# Fitting a Nanobody to Acidilobus Cmr5

A proline at the start of a helix presents its nonpolar ring to the binder at this site on Cmr5, a CRISPR type III-B/RAMP module-associated protein from *Acidilobus*. Serines flank it, and an acidic loop lies nearby. Nothing here has been assayed: all structures and effects on binding are computed predictions.

Target sequence: MSYEVLGGIIDVLISHINSLERSEKRIKDTESPSAIASIMLYKSWKASLLKITAKAKETYEEAKRGNKLAASIDSCALADMVNNVLISSNPEDPVFMELRPVLTYLKDIALASCSPDLQPTIQP

Starting nanobody: QLQLVESGGGLVQAGGSLRLSCTASGSGYDMGWFRQGPGKEREFVAYIYLDRGFRYYADSVKGRFTISRDNAKNTLYLQMNSLKSEDTAVYYCAAERPGDNSSSVWGKGTRVTVSS

The predicted pose of the binder on its target:
């Protein structure tokens, strides 16, 4: 498992969180319908990315400590969390369009770290 | 000048459904629904952009509310399902020409009360 790759992805997620915050702060007229809608869209995405980043950091720390079981459990949960965002998001959402590549990559590496050795084997 | 007429508000039991309508006197607008609950700030509910029909929803209503538009009738709808007490609010229709914040118009609102 390459927790260094996960660390790089965490940095990218933080960069996107900061970009969303800057986009929100550029909106000066908060009374128009489009401004209100955009502010809430950015806040919603920031909240989602903060949750994903927090779980990714927990996963990274367990992997770095060599806690193989805990890191695998965290990776399974991380993959599920990211997948839920991917399947529930509107593909035409312009914020999602920018985030989709990094979220897809994160899901894939989290799934690869979700070890099949931890899943029970059911014999016929 | 654009006029917005809302209807469909009322009293409904928790778990129930309600459909709000907003009829516009003209076309060419991005449109949305907003609400203000007792003692709360006005918040975004759902928005639909004119050019591609792209729709945004607040997280609190995703999966329960559906925004739609009938262009032939210049009417915006909000279908509200699985209503909760926290959905109690005055609901406002709003419209704005794409890229022109000065064109914004707000409806007078319609009250929705969700009882337990």
């Amino acid at each position: 498992m390459s927790y260094e790759v996960l660390g790089g992805i965490i940095d990218v997620l933080i960069s996107h969180i900061n970009s969303l915050e800057r986009s929100e702060k550029r909106i000066k007229d908060t009374e128009s319908p489009s401004a209100i809608a955009s502010i809430m869209l950015y806040k919603s995405w920031k909240a989602s990315l903060l949750k994903i980043t927090a779980k990714a950091k927990e996963t990274y720390e367990e992997a770095k400590r060599g806690n193989k079981l805990a890191a695998s459990i965290d990776s399974c949960a991380l993959a599920d969390m990211v997948n839920n965002v991917l399947i529930s998001s509107n593909p035409e959402d312009p914020v999602f369009m920018e985030l989709r590549p990094v979220l897809t990559y994160l899901k894939d590496i989290a799934l690869a770290s979700c070890s099949p050795d931890l899943q029970p084997t059911i014999q016929p | 000048q654009l006029q917005l007429v809302e209807s469909g508000g009322g009293l409904v039991q928790a778990g129930g459904s309600l459909r709000l309508s907003c009829t516009a006197s003209g076309s060419g607008y991005d449109m949305g629904w907003f609400r203000q609950g007792p003692g709360k700030e006005r918040e975004f509910v759902a928005y639909i952009y004119l050019d591609r029909g792209f729709r945004y929803y607040a997280d609190s209503v995703k999966g329960r509310f559906t925004i739609s538009r009938d262009n032939a009738k210049n009417t915006l709808y909000l279908q509200m399902n699985s209503l909760k007490s926290e959905d109690t609010a005055v609901y406002y229709c709003a419209a704005e020409r794409p890229g022109d914040n000065s064109s914004s118009v707000w409806g007078k609102g319609t009250r929705v009360t969700v009882s337990s």

Numbering runs sequentially along each chain and follows no antibody scheme. At the start, binder residues Phe34, Tyr47, Ala94, Glu96, Ser104 and Trp106 surround the proline, target Pro33. Binder Phe44 and Tyr56 lie farther along the same target helix, while binder Phe54 rests against target Asn90, Glu92, Asp93 and Pro94.

## Candidate 1: Tyr47Ile + Arg52Leu

Tyr47Ile + Arg52Leu is predicted to bind more loosely than the starting design. Binder Tyr47 originally lies against target Pro33 and Ala37, and Arg52 grazes target Glu92. The mutant cannot be placed reliably, so its contacts offer no explanation. An aromatic ring and a positive charge disappear together, and neither loss can be blamed alone.

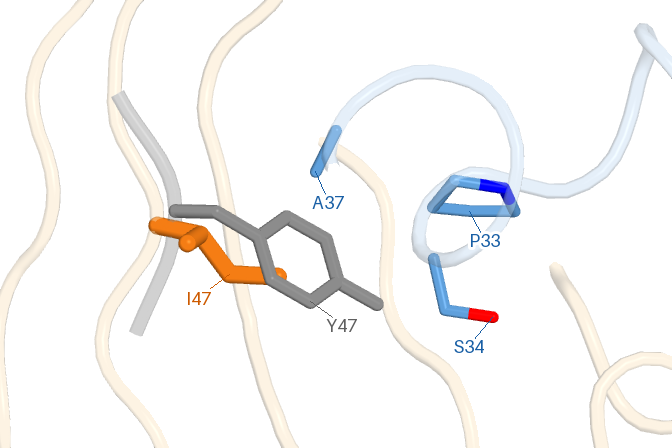
Tyr47Ile beside target Pro33, Ser34 and Ala37, with the old side chain gray, the new one orange and target residues blue. The close-ups each come from a single predicted structure, whose polar contacts are dashed; the text follows the consensus of the predictions, so the two can differ.

## Candidate 2: Arg55Lys

If Arg55Lys is introduced, binding is expected to stay about the same. Arginine only brushes target Asn90, whereas lysine forms a backbone hydrogen bond with it. The exchange preserves the charge, and the added bond brings no evident benefit. The starting design stays.

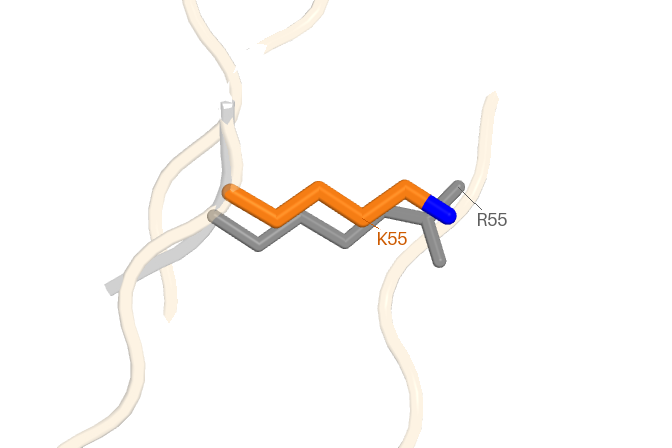
Arg55Lys, with no target residue near enough to draw.

## Candidate 3: Tyr56Phe

In silico, Tyr56Phe should raise affinity. Tyrosine contacts target Leu41, while phenylalanine reaches target Met40 as well, and binder Phe54 now also meets Leu41. Removing the hydroxyl plausibly lets the ring settle more comfortably on this nonpolar patch. The mutation is carried forward.

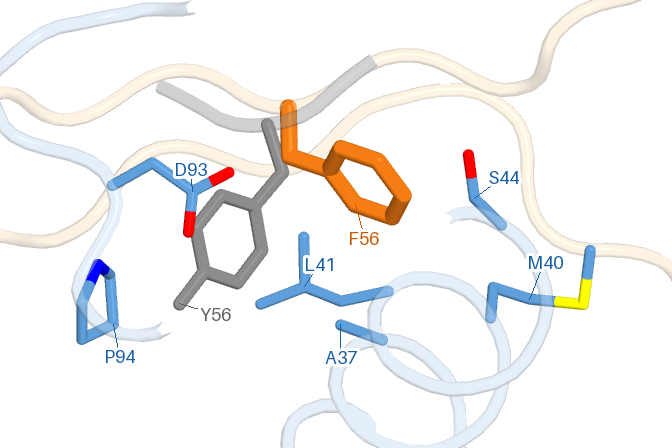
Tyr56Phe among target Ala37, Met40, Leu41, Ser44, Asp93 and Pro94.

## Candidate 4: Ala94Ile + Asn101Gln

Ala94Ile + Asn101Gln amounts to a large predicted setback. In the best design so far, binder Ala94 touches target Pro33, and Asn101 contacts target Ser32 and hydrogen-bonds to target Ser34. No dependable pose emerges for the mutant. Isoleucine may crowd the proline, or the longer glutamine may overshoot its partner, but the pair leaves these possibilities unresolved.

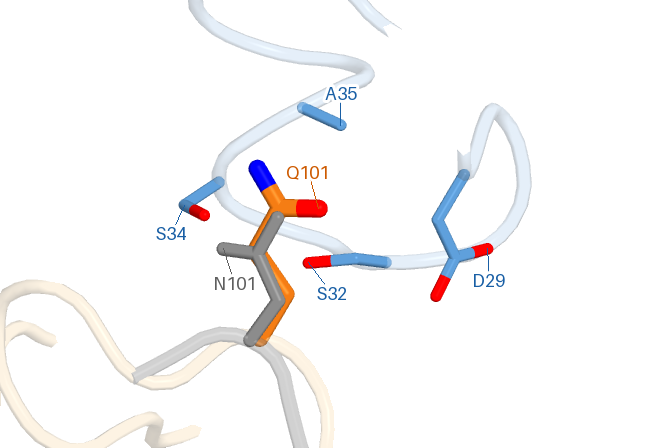
Asn101Gln near target Asp29, Ser32, Ser34 and Ala35.

## Candidate 5: Tyr47Met + Phe54His

The model flags Tyr47Met + Phe54His as probably looser than the best design so far. Methionine keeps contact with target Pro33 but trades Ala37 for Ser34. Where phenylalanine spans target Leu41, Asn90, Glu92, Asp93 and Pro94, histidine retains only Glu92. Binder Phe56 also leaves target Met40. The lost packing seems to outweigh new contacts elsewhere, although neither mutation is isolated.

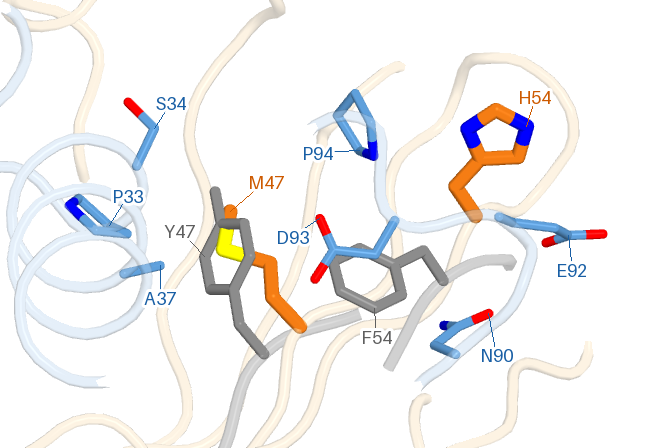
Tyr47Met + Phe54His with target Pro33, Ser34, Ala37, Asn90, Glu92, Asp93 and Pro94.

## Candidate 6: Arg55Lys

If Arg55Lys is introduced with Phe56 now present, predicted binding again stays about the same. Both side chains merely skim target Asn90, which suggests a peripheral position. The mutation is not adopted here.

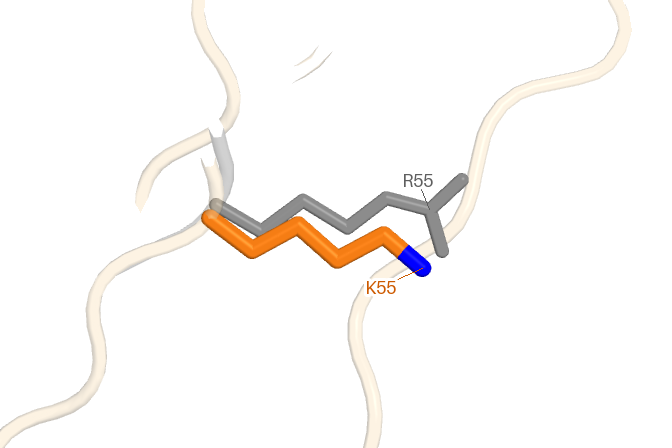
Arg55Lys, with no target residue within drawing distance.

## Candidate 7: Tyr49Trp + Glu96His

In silico, Tyr49Trp + Glu96His should increase affinity. Binder Tyr49 scarcely reaches target Ala37 and Ser38, but the larger tryptophan rests on Ala37. Histidine gives up glutamate's hydrogen bonds to target Ser34, bonding to target Ser32 and lying against Pro33 and Ser34. Binder Tyr47 gains a hydrogen bond to the Ser34 backbone, while binder Asn101 loses its hold on both serines.

Better aromatic reach and removal of a negative charge are both plausible causes. The two mutations are carried forward together.

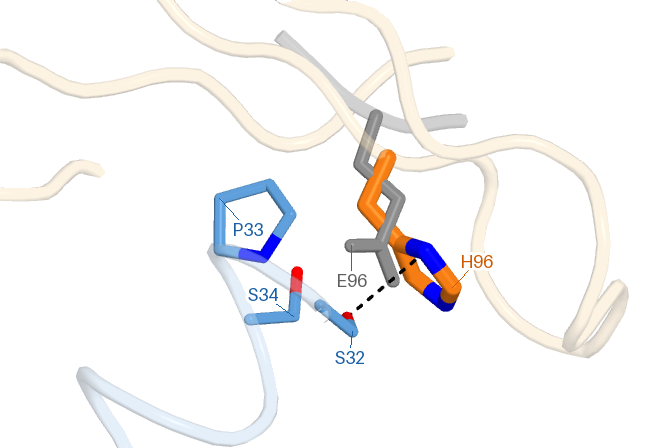
Glu96His beside target Ser32, Pro33 and Ser34.

## Candidate 8: Arg55Lys + His96Asn

The prediction for Arg55Lys + His96Asn is an improvement. Asparagine still touches target Pro33 and Ser34, but replaces histidine's bond to Ser32 with bonds to the backbone and side chain of Ser34. Its compact amide, both donor and acceptor, appears well suited to that serine. Binder Tyr47 loses its hydrogen bond, but Arg52 gains a salt bridge with target Glu92, and Asn101 gains hydrogen bonds to target Lys28 and Ser32.

Binder Lys55 remains at the fringe of target Asn90. Because Arg55Lys alone is neutral in earlier backgrounds, His96Asn is the likelier cause. Both enter the best design so far.

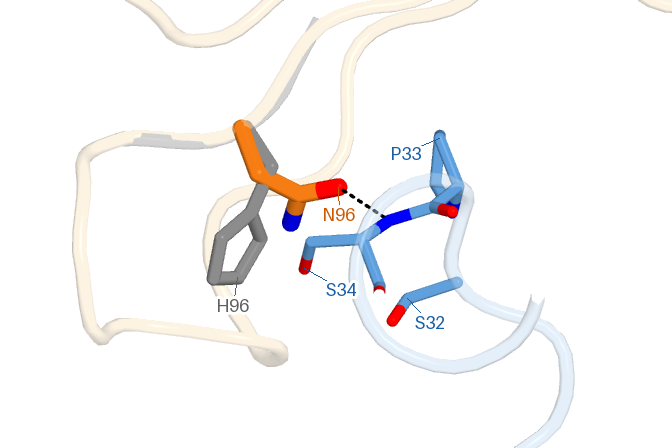
His96Asn beside target Ser32, Pro33 and Ser34.

## Candidate 9: Tyr47Val

Tyr47Val is modelled as probably looser than the best design so far. Tyrosine covers target Pro33, Ser34 and Ala37, whereas valine misses the proline. Binder Asp30 picks up a hydrogen bond to target Ser34, but Asn101 loses its bonds to target Lys28 and Ser34. A short, branched side chain apparently cannot replace the ring's broad surface, and Tyr47 stays.

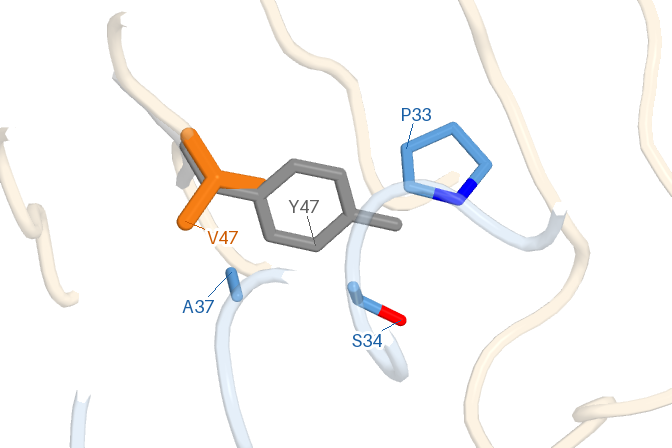
Tyr47Val against target Pro33, Ser34 and Ala37.

## Candidate 10: Arg52Glu + Ala95Leu

If Arg52Glu + Ala95Leu is introduced, binding is expected to weaken greatly. The salt bridge from binder Arg52 to target Glu92 vanishes, leaving like charges near each other. Binder position 95 hardly meets target Pro33 as either alanine or leucine, and the hydrogen bonds of binder Asn101 rearrange. Charge repulsion is a reasonable suspect, but leucine's bulk could also disturb the binder's own loop.

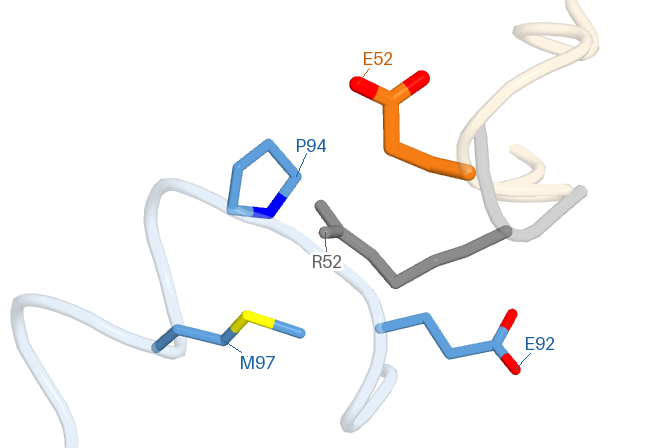
Arg52Glu near target Glu92, Pro94 and Met97.

## Candidate 11: Trp49Val

In silico, Trp49Val should lower affinity sharply. Tryptophan rests on target Ala37, while the valine variant yields no trustworthy binding orientation. This single mutation shows that position 49 matters more in the model than its modest contact suggests, perhaps because a large ring is needed to reach so small a target side chain.

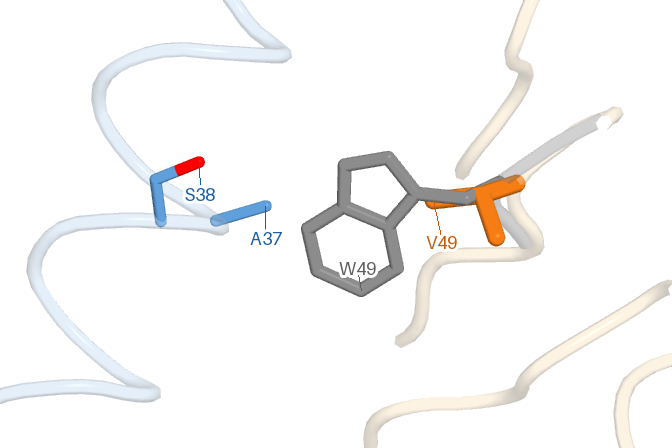
Trp49Val, with the variant laid onto the earlier design's pose, near target Ala37 and Ser38.

## Candidate 12: Phe56Tyr + Asn101Pro

Phe56Tyr + Asn101Pro is a predicted setback. Tyrosine keeps contact with target Met40 and Leu41 and bonds to the Met40 backbone, but no longer touches target Ser44. Proline, lacking both a side-chain amide and a backbone NH, loses asparagine's bonds to target Lys28, Ser32 and Ser34 and touches only target Asp29. Binder Arg52 also loses its salt bridge. Either mutation may contribute, and Candidate 3 already favors phenylalanine at position 56.

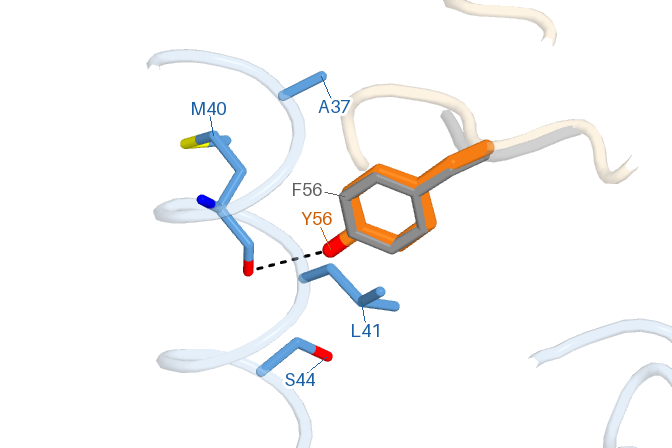
Phe56Tyr beside target Ala37, Met40, Leu41 and Ser44.

## Candidate 13: Phe54Ile

The model flags Phe54Ile as probably far looser than the best design so far. Isoleucine keeps phenylalanine's contacts with target Glu92 and Pro94 but loses Leu41, Asn90 and Asp93. The salt bridge from binder Arg52 disappears too. Hydrophobicity alone seems insufficient here: a flat ring can bridge the target's helix and loop in a way that this branched chain does not.

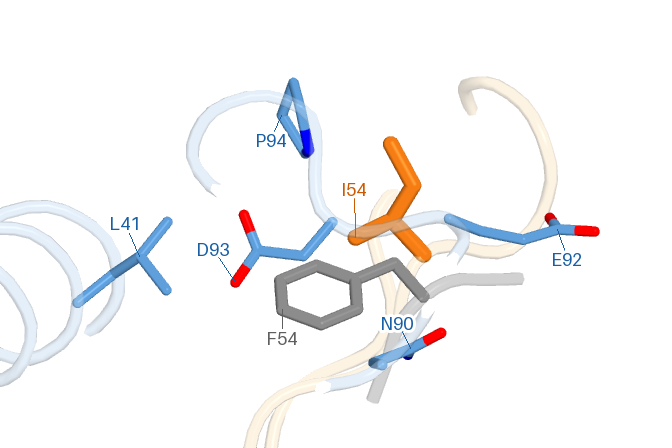
Phe54Ile among target Leu41, Asn90, Glu92, Asp93 and Pro94.

## Candidate 14: Phe54His + Asn96Pro

If Phe54His + Asn96Pro is introduced, computed binding weakens severely. The pair removes both the phenyl ring that spans target Leu41 and Pro94 and the amide that bonds to target Ser34. Proline may also strain the binder's backbone. The mutant's placement is too uncertain to show new contacts or to divide the blame.

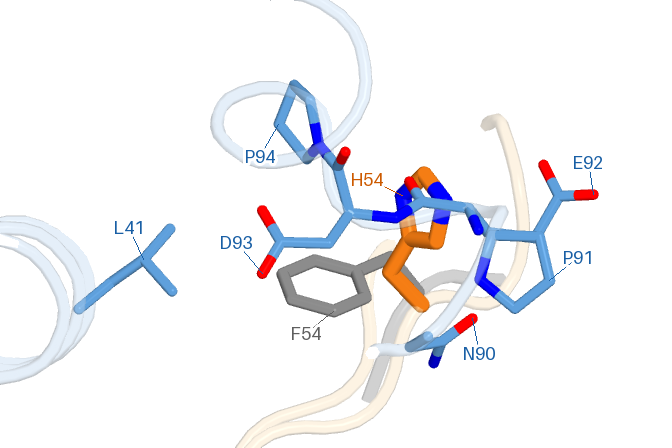
Phe54His, with the variant laid onto the earlier design's pose, near target Leu41 and Asn90 through Pro94.

## Candidate 15: Phe54Asn + Asn96Tyr

In silico, Phe54Asn + Asn96Tyr should reduce affinity greatly. The binder shifts, and neither new residue holds a stable contact with the target. The broad packing of binder Phe54, the bonds to target Ser34 and the salt bridge to target Glu92 are all lost. Asparagine may be too small and polar for one site, tyrosine too bulky for the other, or both.

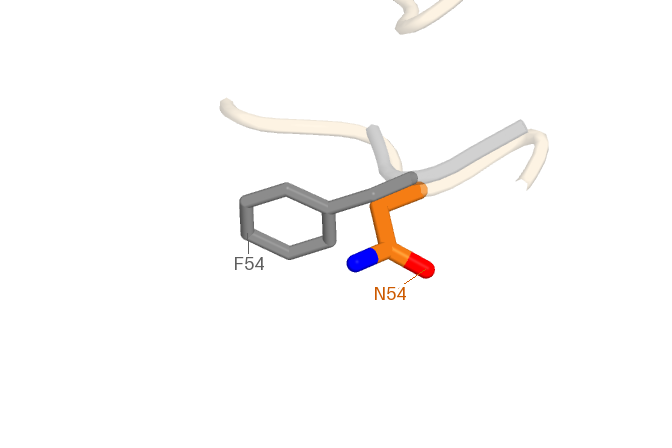
Phe54Asn, with the old binder laid onto the new pose and no target residue close enough to draw.

## Candidate 16: Trp49Leu

The predicted result for Trp49Leu is a large setback. Leucine loses tryptophan's contact with target Ala37 and finds no lasting replacement. Binder Phe54 exchanges target Leu41 for Met97, and binder Lys55 engages target Glu92 as Arg52 releases it. As with valine, a smaller aliphatic residue seems unable to fill the indole's place.

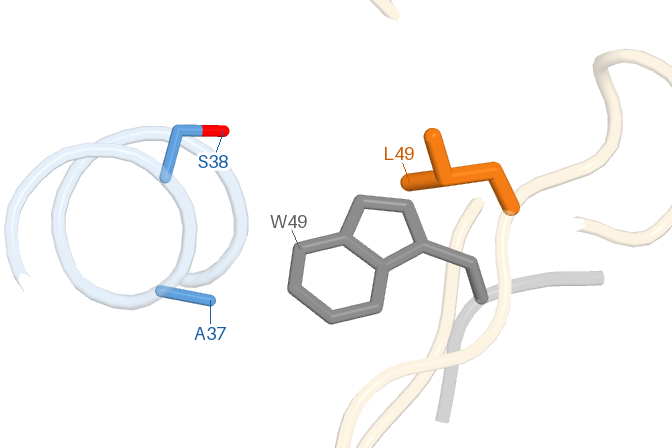
Trp49Leu near target Ala37 and Ser38.

## The resulting design

Candidate 8 is the best overall and is predicted to bind far better than the starting nanobody. It carries Tyr49Trp + Arg55Lys + Tyr56Phe + Glu96Asn, and its interface is modelled with confidence.

Final sequence: QLQLVESGGGLVQAGGSLRLSCTASGSGYDMGWFRQGPGKEREFVAYIWLDRGFKFYADSVKGRFTISRDNAKNTLYLQMNSLKSEDTAVYYCAANRPGDNSSSVWGKGTRVTVSS

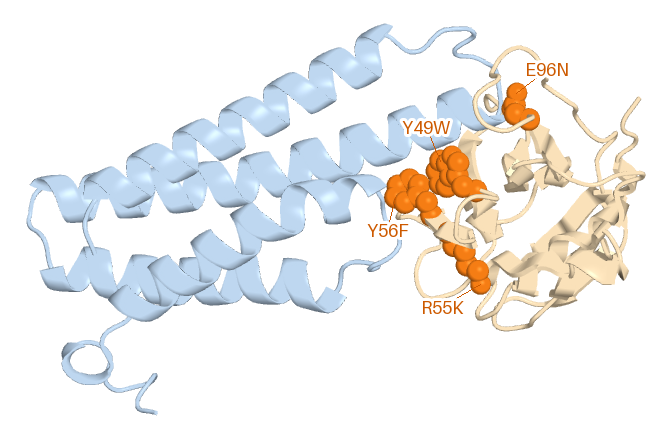
The whole final complex, with the target pale blue, the binder pale orange and side chains that differ from the start as orange spheres.

## What this target wants from a binder

The predictions favor aromatic coverage of the helix that begins at target Pro33. Binder Phe34, Tyr47 and Trp106 enclose the proline alongside the small Ala94 and Ser104, although only Tyr47 among these is tested alone. Farther along, the preferred binder residues are tryptophan at 49 against target Ala37, phenylalanine at 56 against target Met40 and Leu41, and phenylalanine at 54 between that helix and the target's acidic loop.

Polar contacts complete the favored interface. Binder Asn96 bonds to target Ser34, binder Asn101 engages that serine and the preceding loop, and binder Arg52 pairs with target Glu92. Support for these residues is less direct because it comes from paired mutations. Binder position 55 accepts either arginine or lysine.

The clearest changes to avoid in the binder are smaller aliphatic replacements for the rings at 47, 49 and 54, along with a hydroxyl on the ring at 56. More tentatively, the predictions discourage polar residues at 54, loss of the positive charge at 52, added bulk at 94 or 95, proline or tyrosine at 96, and proline or glutamine at 101.